# A nanobody against ribosomal protein bS20

The starting design is a 122-residue nanobody that lies along the helices of its target, small ribosomal subunit protein bS20 from the Terrabacteria group. All structures and binding outcomes here are computed, not measured.

Target: MANTKSAIKRVQIAERNRLRNKAYSSAVKTLMKKYFSTLEAYAANPTPELKQEVQQRMSAAYSKIDRAVKRGVLHRNNGARKKSRLAKQLKQYEMAKTSG

Starting nanobody: QVQLQESGGGLVQPGGSLTLSCAASGYTDRLLVTGWFRQAPGKENEGVAAIDIKSGDATYADSVKGRFTISRDNAKDTVYLRMNSLKPEDTAIYYCASVRLDLRTGELDVYWGQGTQVTVSS

In silico complex, binder last:
């Protein structure tokens, strides 16, 4: 008995991966934007809960950037610049706290 | 969960036009990209067009550039494919698919519609 569902699944998996790869750039932008907004909230109200959320958002953004570079969606130099921007912004808020 | 429903397919003469719709329902926040794909009998599945939901930036397969336009109406959670100057080789089942981002995990989930038939014949 031919497995028509198996043949359909194979085709959709290939197109799923192609579409997912196309979404990586949008996902990186979204995760970075969420990180920056969370970092601003943390800077305004530095609670342990917000610090933990900042770290989780940074990790999610880093992972997605690395994945996007690996899949060729992002040039590795572009990925490195994005990660450096995330780290720099965190350091700036932490240094501002210690100067006050 | 996201459900996608295509509509707007049908029979049209060469040179004619159709507009397909891909309506999303369910957990539609954080949909990032919606694309249109087509499957003609005996041929490989082909990507046709895709749109970034937030920016509106669109990409197209070479075979449809200048003839097809993808757009979105975010208030209705709907993506459109306007197909002009249709040719017999555009005959296929057209599927939409959309990618959702889970903000907690960073995972990308893909959802598929059921398809709508487009037939270009005299």
């Amino acid at each position: 008995m031919a497995n028509t569902k198996s043949a359909i699944k194979r085709v959709q998996i290939a197109e799923r991966n192609r579409l997912r790869n196309k979404a990586y750039s949008s996902a990186v932008k979204t995760l970075m934007k969420k990180y920056f907004s969370t970092l601003e909230a943390y800077a305004a109200n530095p609670t342990p809960e917000l610090k933990q959320e900042v770290q989780q958002r940074m990790s999610a953004a880093y992972s997605k950037i690395d994945r996007a570079v690996k899949r060729g969606v992002l040039h590795r130099n572009n990925g490195a610049r994005k990660k450096s921007r995330l780290a720099k912004q965190l350091k700036q808020y932490e240094m501002a706290k210690t100067s006050g | 969960q996201v459900q996608l429903q295509e509509s707007g397919g049908g029979l049209v003469q060469p040179g004619g036009s159709l507009t397909l719709s891909c309506a999303a329902s369910g957990y539609t926040d954080r949909l990032l990209v919606t694309g249109w794909f087509r499957q003609a009998p005996g041929k490989e599945n082909e990507g046709v067009a895709a749109i970034d939901i937030k920016s509106g930036d669109a990409t197209y397969a070479d075979s449809v550039k200048g003839r097809f336009t993808i757009s979105r109406d975010n208030a209705k959670d709907t993506v459109y494919l306007r197909m002009n100057s249709l040719k017999p080789e555009d005959t296929a089942i057209y599927y939409c698919a959309s990618v959702r981002l889970d903000l907690r995990t960073g995972e990308l989930d893909v959802y598929w519609g059921q398809g709508t038939q487009v037939t270009v014949s005299s």

Numbering runs sequentially along each chain, without an antibody scheme. In the binder's CDR3, V99 rests on target L19 and A23, L101 on target A27, T30 and L31, and L108 on target R20, A23 and Y24. CDR1 and CDR2 meet the target around K22 to A27, and the framework meets it around E15. Replacements always refer to the binder, and each variant is built from and compared with the best design so far.

## CDR3 and its neighbours along the helix

Q: What do A50E in CDR2 and L101V in CDR3 do?

A: Predicted affinity is about unchanged, so neither is kept. Position 50 trades contact with target K22 for contact with L19 and a salt bridge to R18. The shorter V101 keeps target L31 but loses A27 and T30.

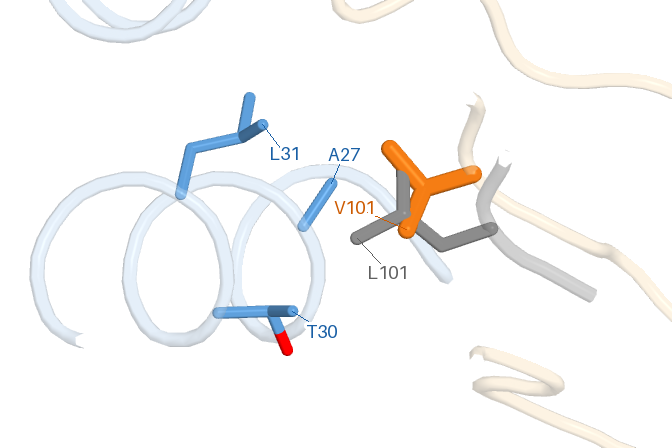
L101V beside target A27, T30 and L31, with the old side chain gray, the new one orange and target residues blue. The close-ups each come from a single predicted structure, whose polar contacts are dashed; the text counts only contacts that most of the models share.

Q: How does L32F in CDR1 fare with L101S and L103I?

A: Predicted affinity falls sharply, and the variant cannot be placed reliably. L32 and L101 both lay against target A27, so enlarging one while making the other small and polar may spoil a shared hydrophobic patch.

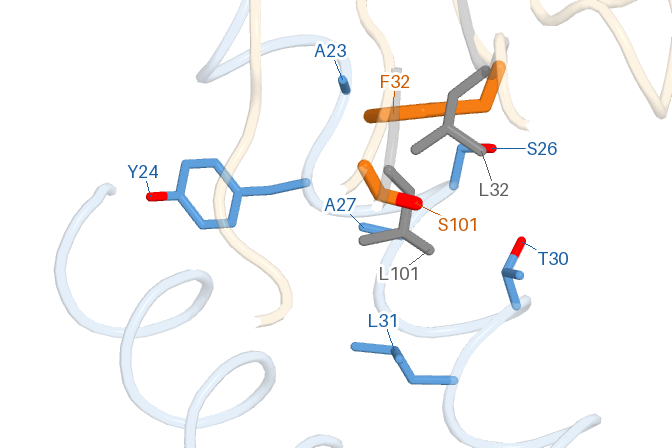
L32F and L101S near target S26, A27, T30 and L31, with the variant laid onto the earlier pose.

Q: What follows from L101Y with L108D?

A: The pair is predicted to destabilize the complex greatly. The binder docks differently: Y101 finds no lasting partner, and D108 leaves target R20, A23 and Y24 for a salt bridge with R10. A charge probably suits the leucine's largely nonpolar site poorly.

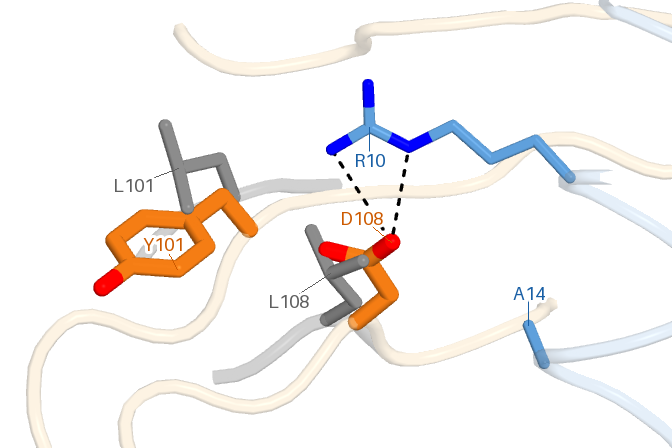
L108D and L101Y with target R10 and A14, the old binder laid onto the new pose.

Q: What about K54Y in CDR2 with A97Y in CDR3?

A: This variant is far inferior by the score, with no dependable docking. K54 sat near the like-charged target K33, while A97 only grazed target L19. One of the rings may not fit, but which is unclear.

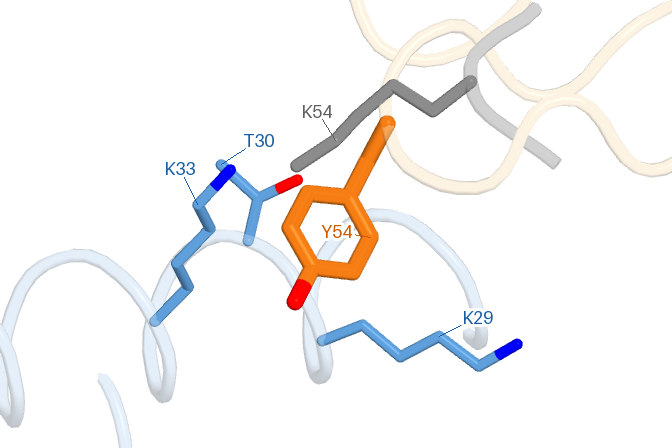
K54Y near target K29, T30 and K33.

Q: What happens with A97I and R104K?

A: Predicted affinity falls. I97 reaches target E15 and L19, but binder F37 loses L19 and binder N45 loses E15, so the isoleucine may merely displace its neighbours. K104 loses the arginine's faint contact with target R57.

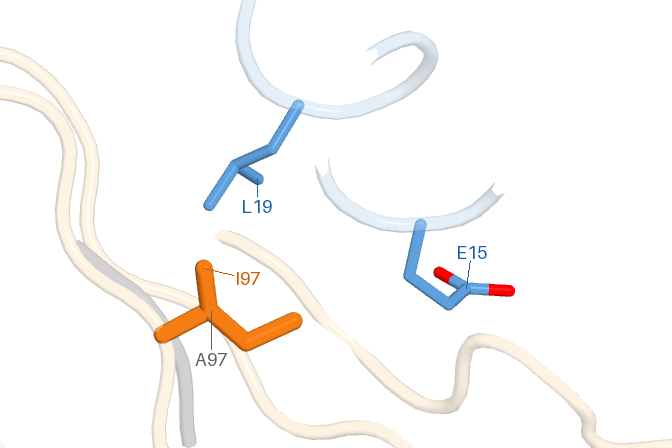
A97I beside target E15 and L19.

Q: How does L101V fare alongside V110T?

A: The score is essentially level, and the starting design stays. V101 again holds only target L31, while T110 meets target R16 as the similarly shaped valine did. Both positions appear to tolerate modest changes.

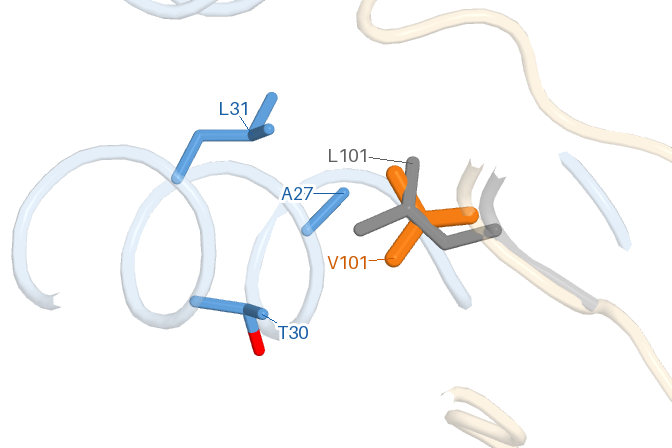
L101V beside target A27, T30 and L31.

## CDR3 and the flanking loops

Q: What do V99F and G106S do?

A: They are predicted to stabilize the complex, and both are carried forward. F99 keeps target L19 and A23 and adds R16 and R20, whose long aliphatic stems can cradle a ring. Binder L108 gives up R20. S106 retains the backbone hydrogen bond to target K64, so the ring is the likelier contributor, though it is not tested alone.

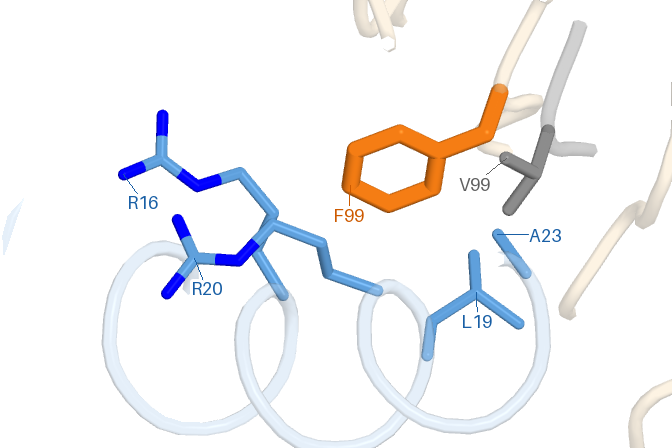
V99F among target R16, L19, R20 and A23.

Q: What comes of G35K in CDR1 with L108M?

A: Predicted affinity drops steeply, and no trustworthy complex emerges. G35 lay at the edge of target L19, where a long, charged lysine may lack room. Methionine may also fit target A23 and Y24 less well than branched leucine.

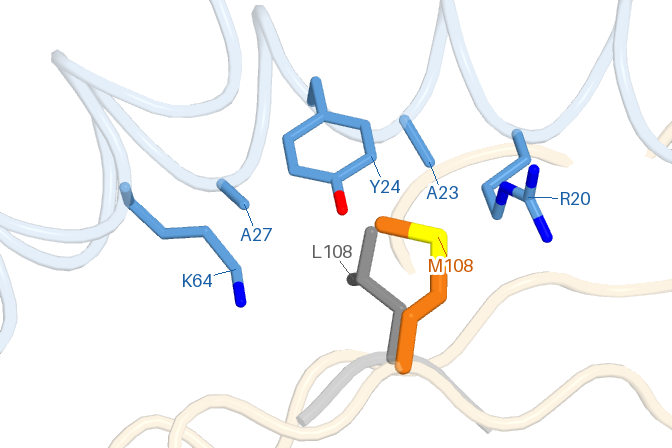
L108M near target R20, A23, Y24 and K64, with the variant laid onto the earlier pose.

Q: How does the combination K54D, F99V and S106V compare?

A: It is inferior by the score. D54 forms a salt bridge with target K33, and V106 adds packing against target A60 and K64. However, V99 surrenders target R16 and R20, which plausibly outweighs those gains.

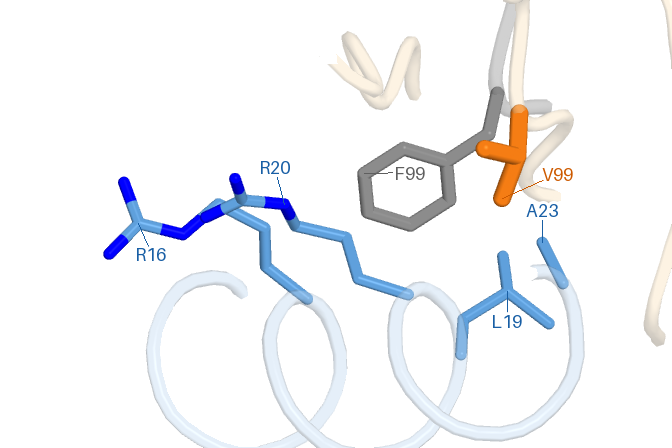
F99V among target R16, L19, R20 and A23.

Q: What if F99N accompanies L108Y?

A: The complex is predicted to be strongly destabilized, and its arrangement is uncertain. Both original residues touched target A23. Polar asparagine offers little of the ring's greasy surface, and tyrosine may crowd the leucine's site.

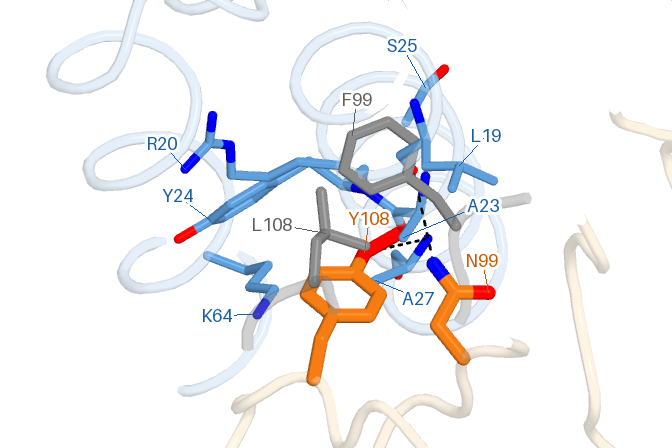
L108Y and F99N near target L19, R20, A23 and Y24.

Q: What do R30S in CDR1, S106L and E107D bring?

A: Predicted affinity rises, making this the best design so far. L106 settles against the nonpolar target L31 and A60, and its backbone bonds to R67 as well as K64. D107 preserves the salt bridge to target R67, which binder T105 now also hydrogen-bonds. S30 has no stable contact but removes a positive charge near target K34. Better packing and less repulsion may both help.

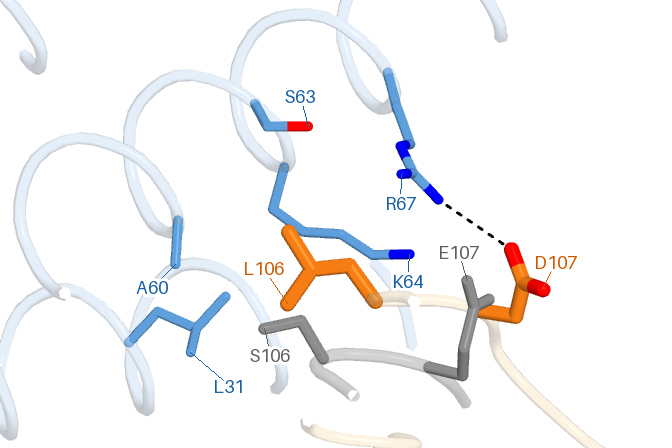
S106L and E107D near target L31, A60, K64 and R67.

Q: How do L103N and L108W fare?

A: They are far inferior by the score, leaving the binder without a reliable position. L103 had come to rest on target K34, and L108 on target A23, Y24 and K64. Asparagine may weaken the first contact, and tryptophan may overfill the second site.

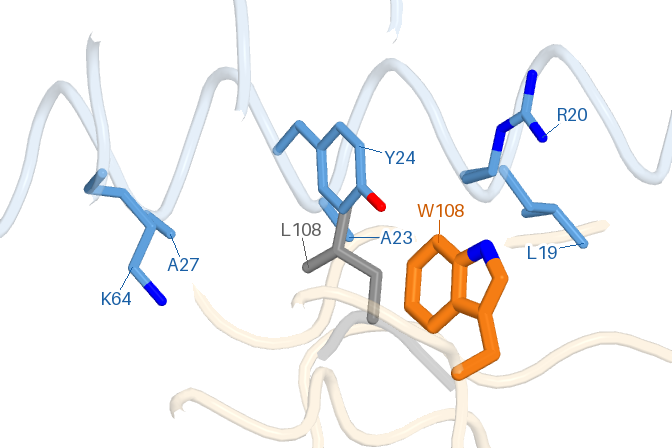
L108W near target R20, A23, Y24 and K64.

Q: What happens when D52Y and K54I in CDR2 join L108Y?

A: Predicted affinity falls a long way, and the docking is unresolved. D52 had hydrogen-bonded to target S26, while K54 only skimmed target S26 and T30. Losing that bond, crowding position 108, or both could be responsible.

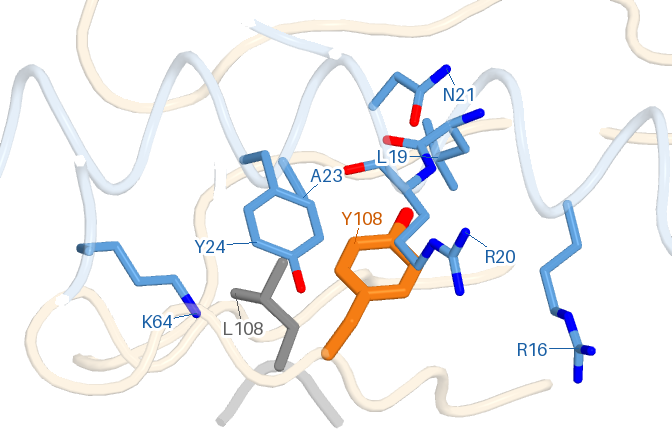
L108Y near target R20, A23, Y24 and K64, with the variant laid onto the earlier pose.

Q: What is the effect of L106G with D107E?

A: The pair is predicted to destabilize the complex. E107 still pairs with target R67, but G106 loses target L31 and A60, and the backbone bonds from binder positions 105 and 106 to R67 disappear. This suggests that the leucine matters more than the acid's length.

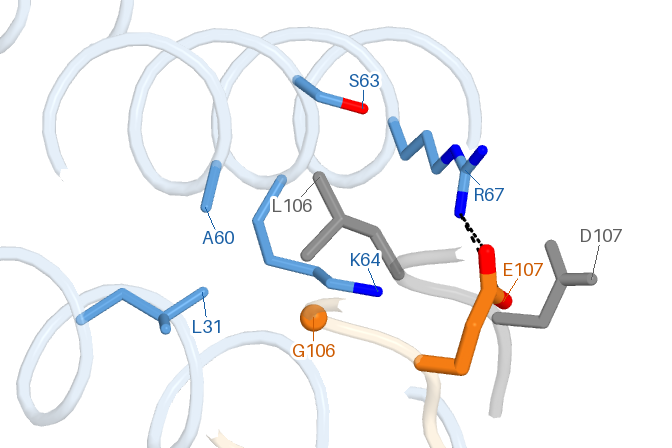
L106G and D107E near target L31, A60, K64 and R67.

## The three loops across the helical face

Q: What do S30Y in CDR1 and K54P in CDR2 do?

A: The variant is superior by the score, and both replacements are kept. Where serine had no firm partner, Y30 lies against target T30 and K34 and hydrogen-bonds to K34, a natural role for a ring bearing a hydroxyl. P54 only brushes target S26 and T30, as lysine did, though shedding a positive charge may contribute.

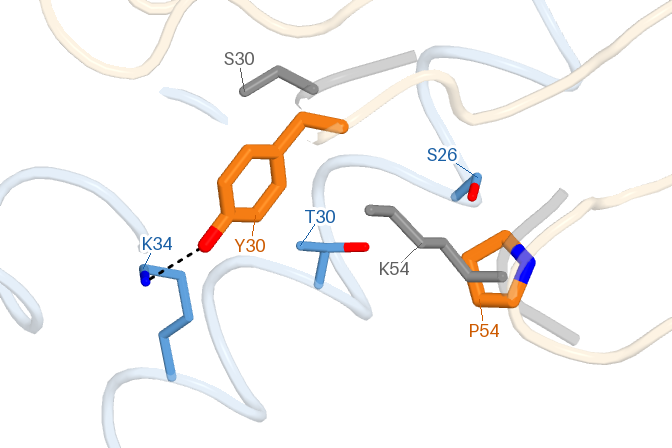
S30Y and K54P near target S26, T30 and K34.

Q: How does F99V fare with L106G?

A: Predicted affinity declines. V99 lets go of target R16 and R20, and G106 of target L31, A60 and R67. Binder Y30 also loses target K34, suggesting that trimming CDR3 affects how CDR1 sits.

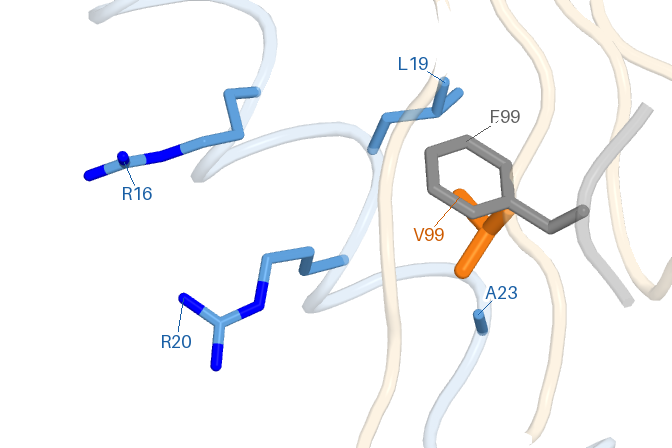
F99V among target R16, L19, R20 and A23.

Q: What about T59D in CDR2 with T105V?

A: These are predicted to destabilize the complex. D59 replaces a hydrogen bond to target K22 with salt bridges to R18 and K22. Yet V105 loses its backbone bond to target R67, and binder D107 loses its salt bridge there. Binder F99 and L103 also shed contacts, so the new charge pairs apparently fail to compensate.

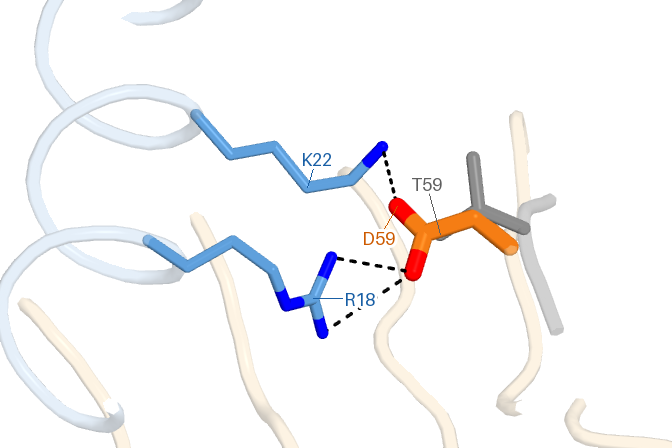
T59D beside target R18 and K22.

Q: What follows from L106F with L108Y?

A: Predicted affinity plunges, and no convincing placement is found. The leucines covered target L31 and A60, and target A23 and Y24, respectively, and both contacted K64. Two rings may be too bulky for these adjoining sites.

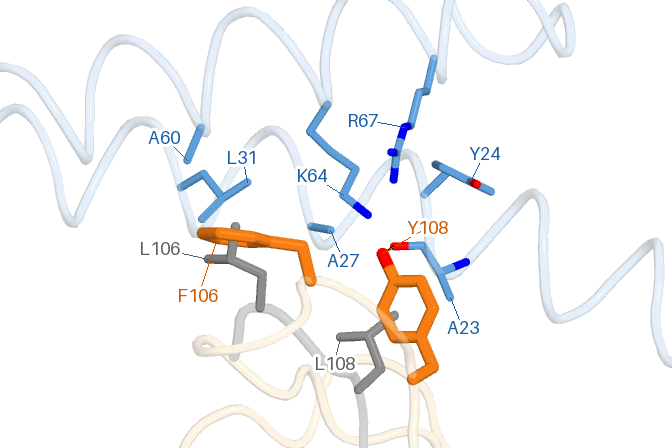
L108Y and L106F near target A23, Y24, L31, A60 and K64.

Q: How does V33Y in CDR1 compare when joined by F99V and L106V?

A: The result is inferior by the score. Y33 keeps target L19 and K22 but loses A23, and V99 again releases target R16 and R20. V106 still covers target L31 and A60 but loses the backbone bond to R67. Any of these losses could contribute.

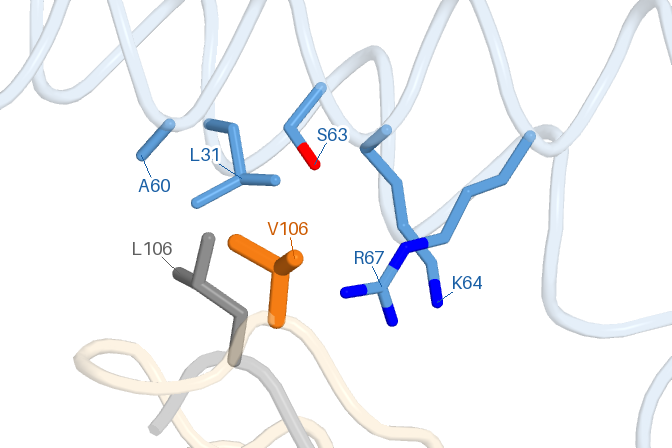
L106V near target L31, A60, K64 and R67.

## The design as a whole

The best design overall carries R30Y, K54P, V99F, G106L and E107D. It is far superior to the start by the score, and its interface is predicted with confidence.

Final nanobody: QVQLQESGGGLVQPGGSLTLSCAASGYTDYLLVTGWFRQAPGKENEGVAAIDIPSGDATYADSVKGRFTISRDNAKDTVYLRMNSLKPEDTAIYYCASFRLDLRTLDLDVYWGQGTQVTVSS

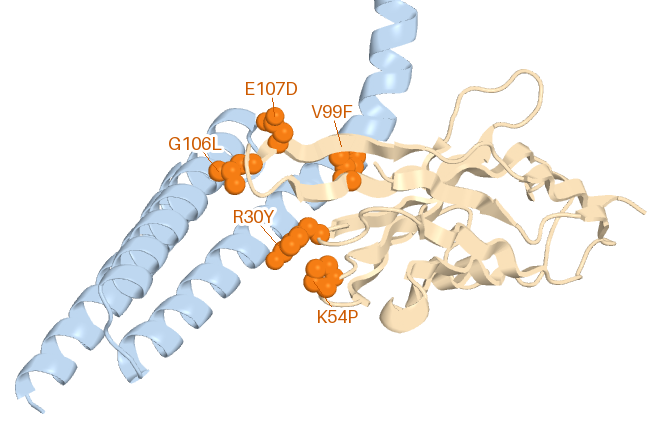
The final complex, with the target pale blue, the binder pale orange and side chains that differ from the start as orange spheres.

## What the target wants

The predictions favor hydrophobic side chains fitted to the helices, though every variant combines replacements, so individual roles are inferred. Binder position 99 suits phenylalanine, spanning target R16, L19, R20 and A23. Position 106 suits leucine against target L31 and A60, and position 101 leucine or valine against target L31. Position 108 is best left as leucine on target A23 and Y24, since every variant changing it is far inferior by the score.

Around this core, the predictions favor tyrosine at binder position 30 against target T30 and K34, and an acid at 107 paired with target R67. They also favor retaining the hydrogen bonds from binder D52 to target S26, T59 to target K22, and the backbone of 105 and 106 to target R67.

They argue against shrinking positions 99 and 106, putting rings or charge at 108, and enlarging 35 or 97. Extra salt bridges are no shortcut on this basic target: variants adding them from CDR2 bring no predicted gain when packing or hydrogen bonds are lost elsewhere.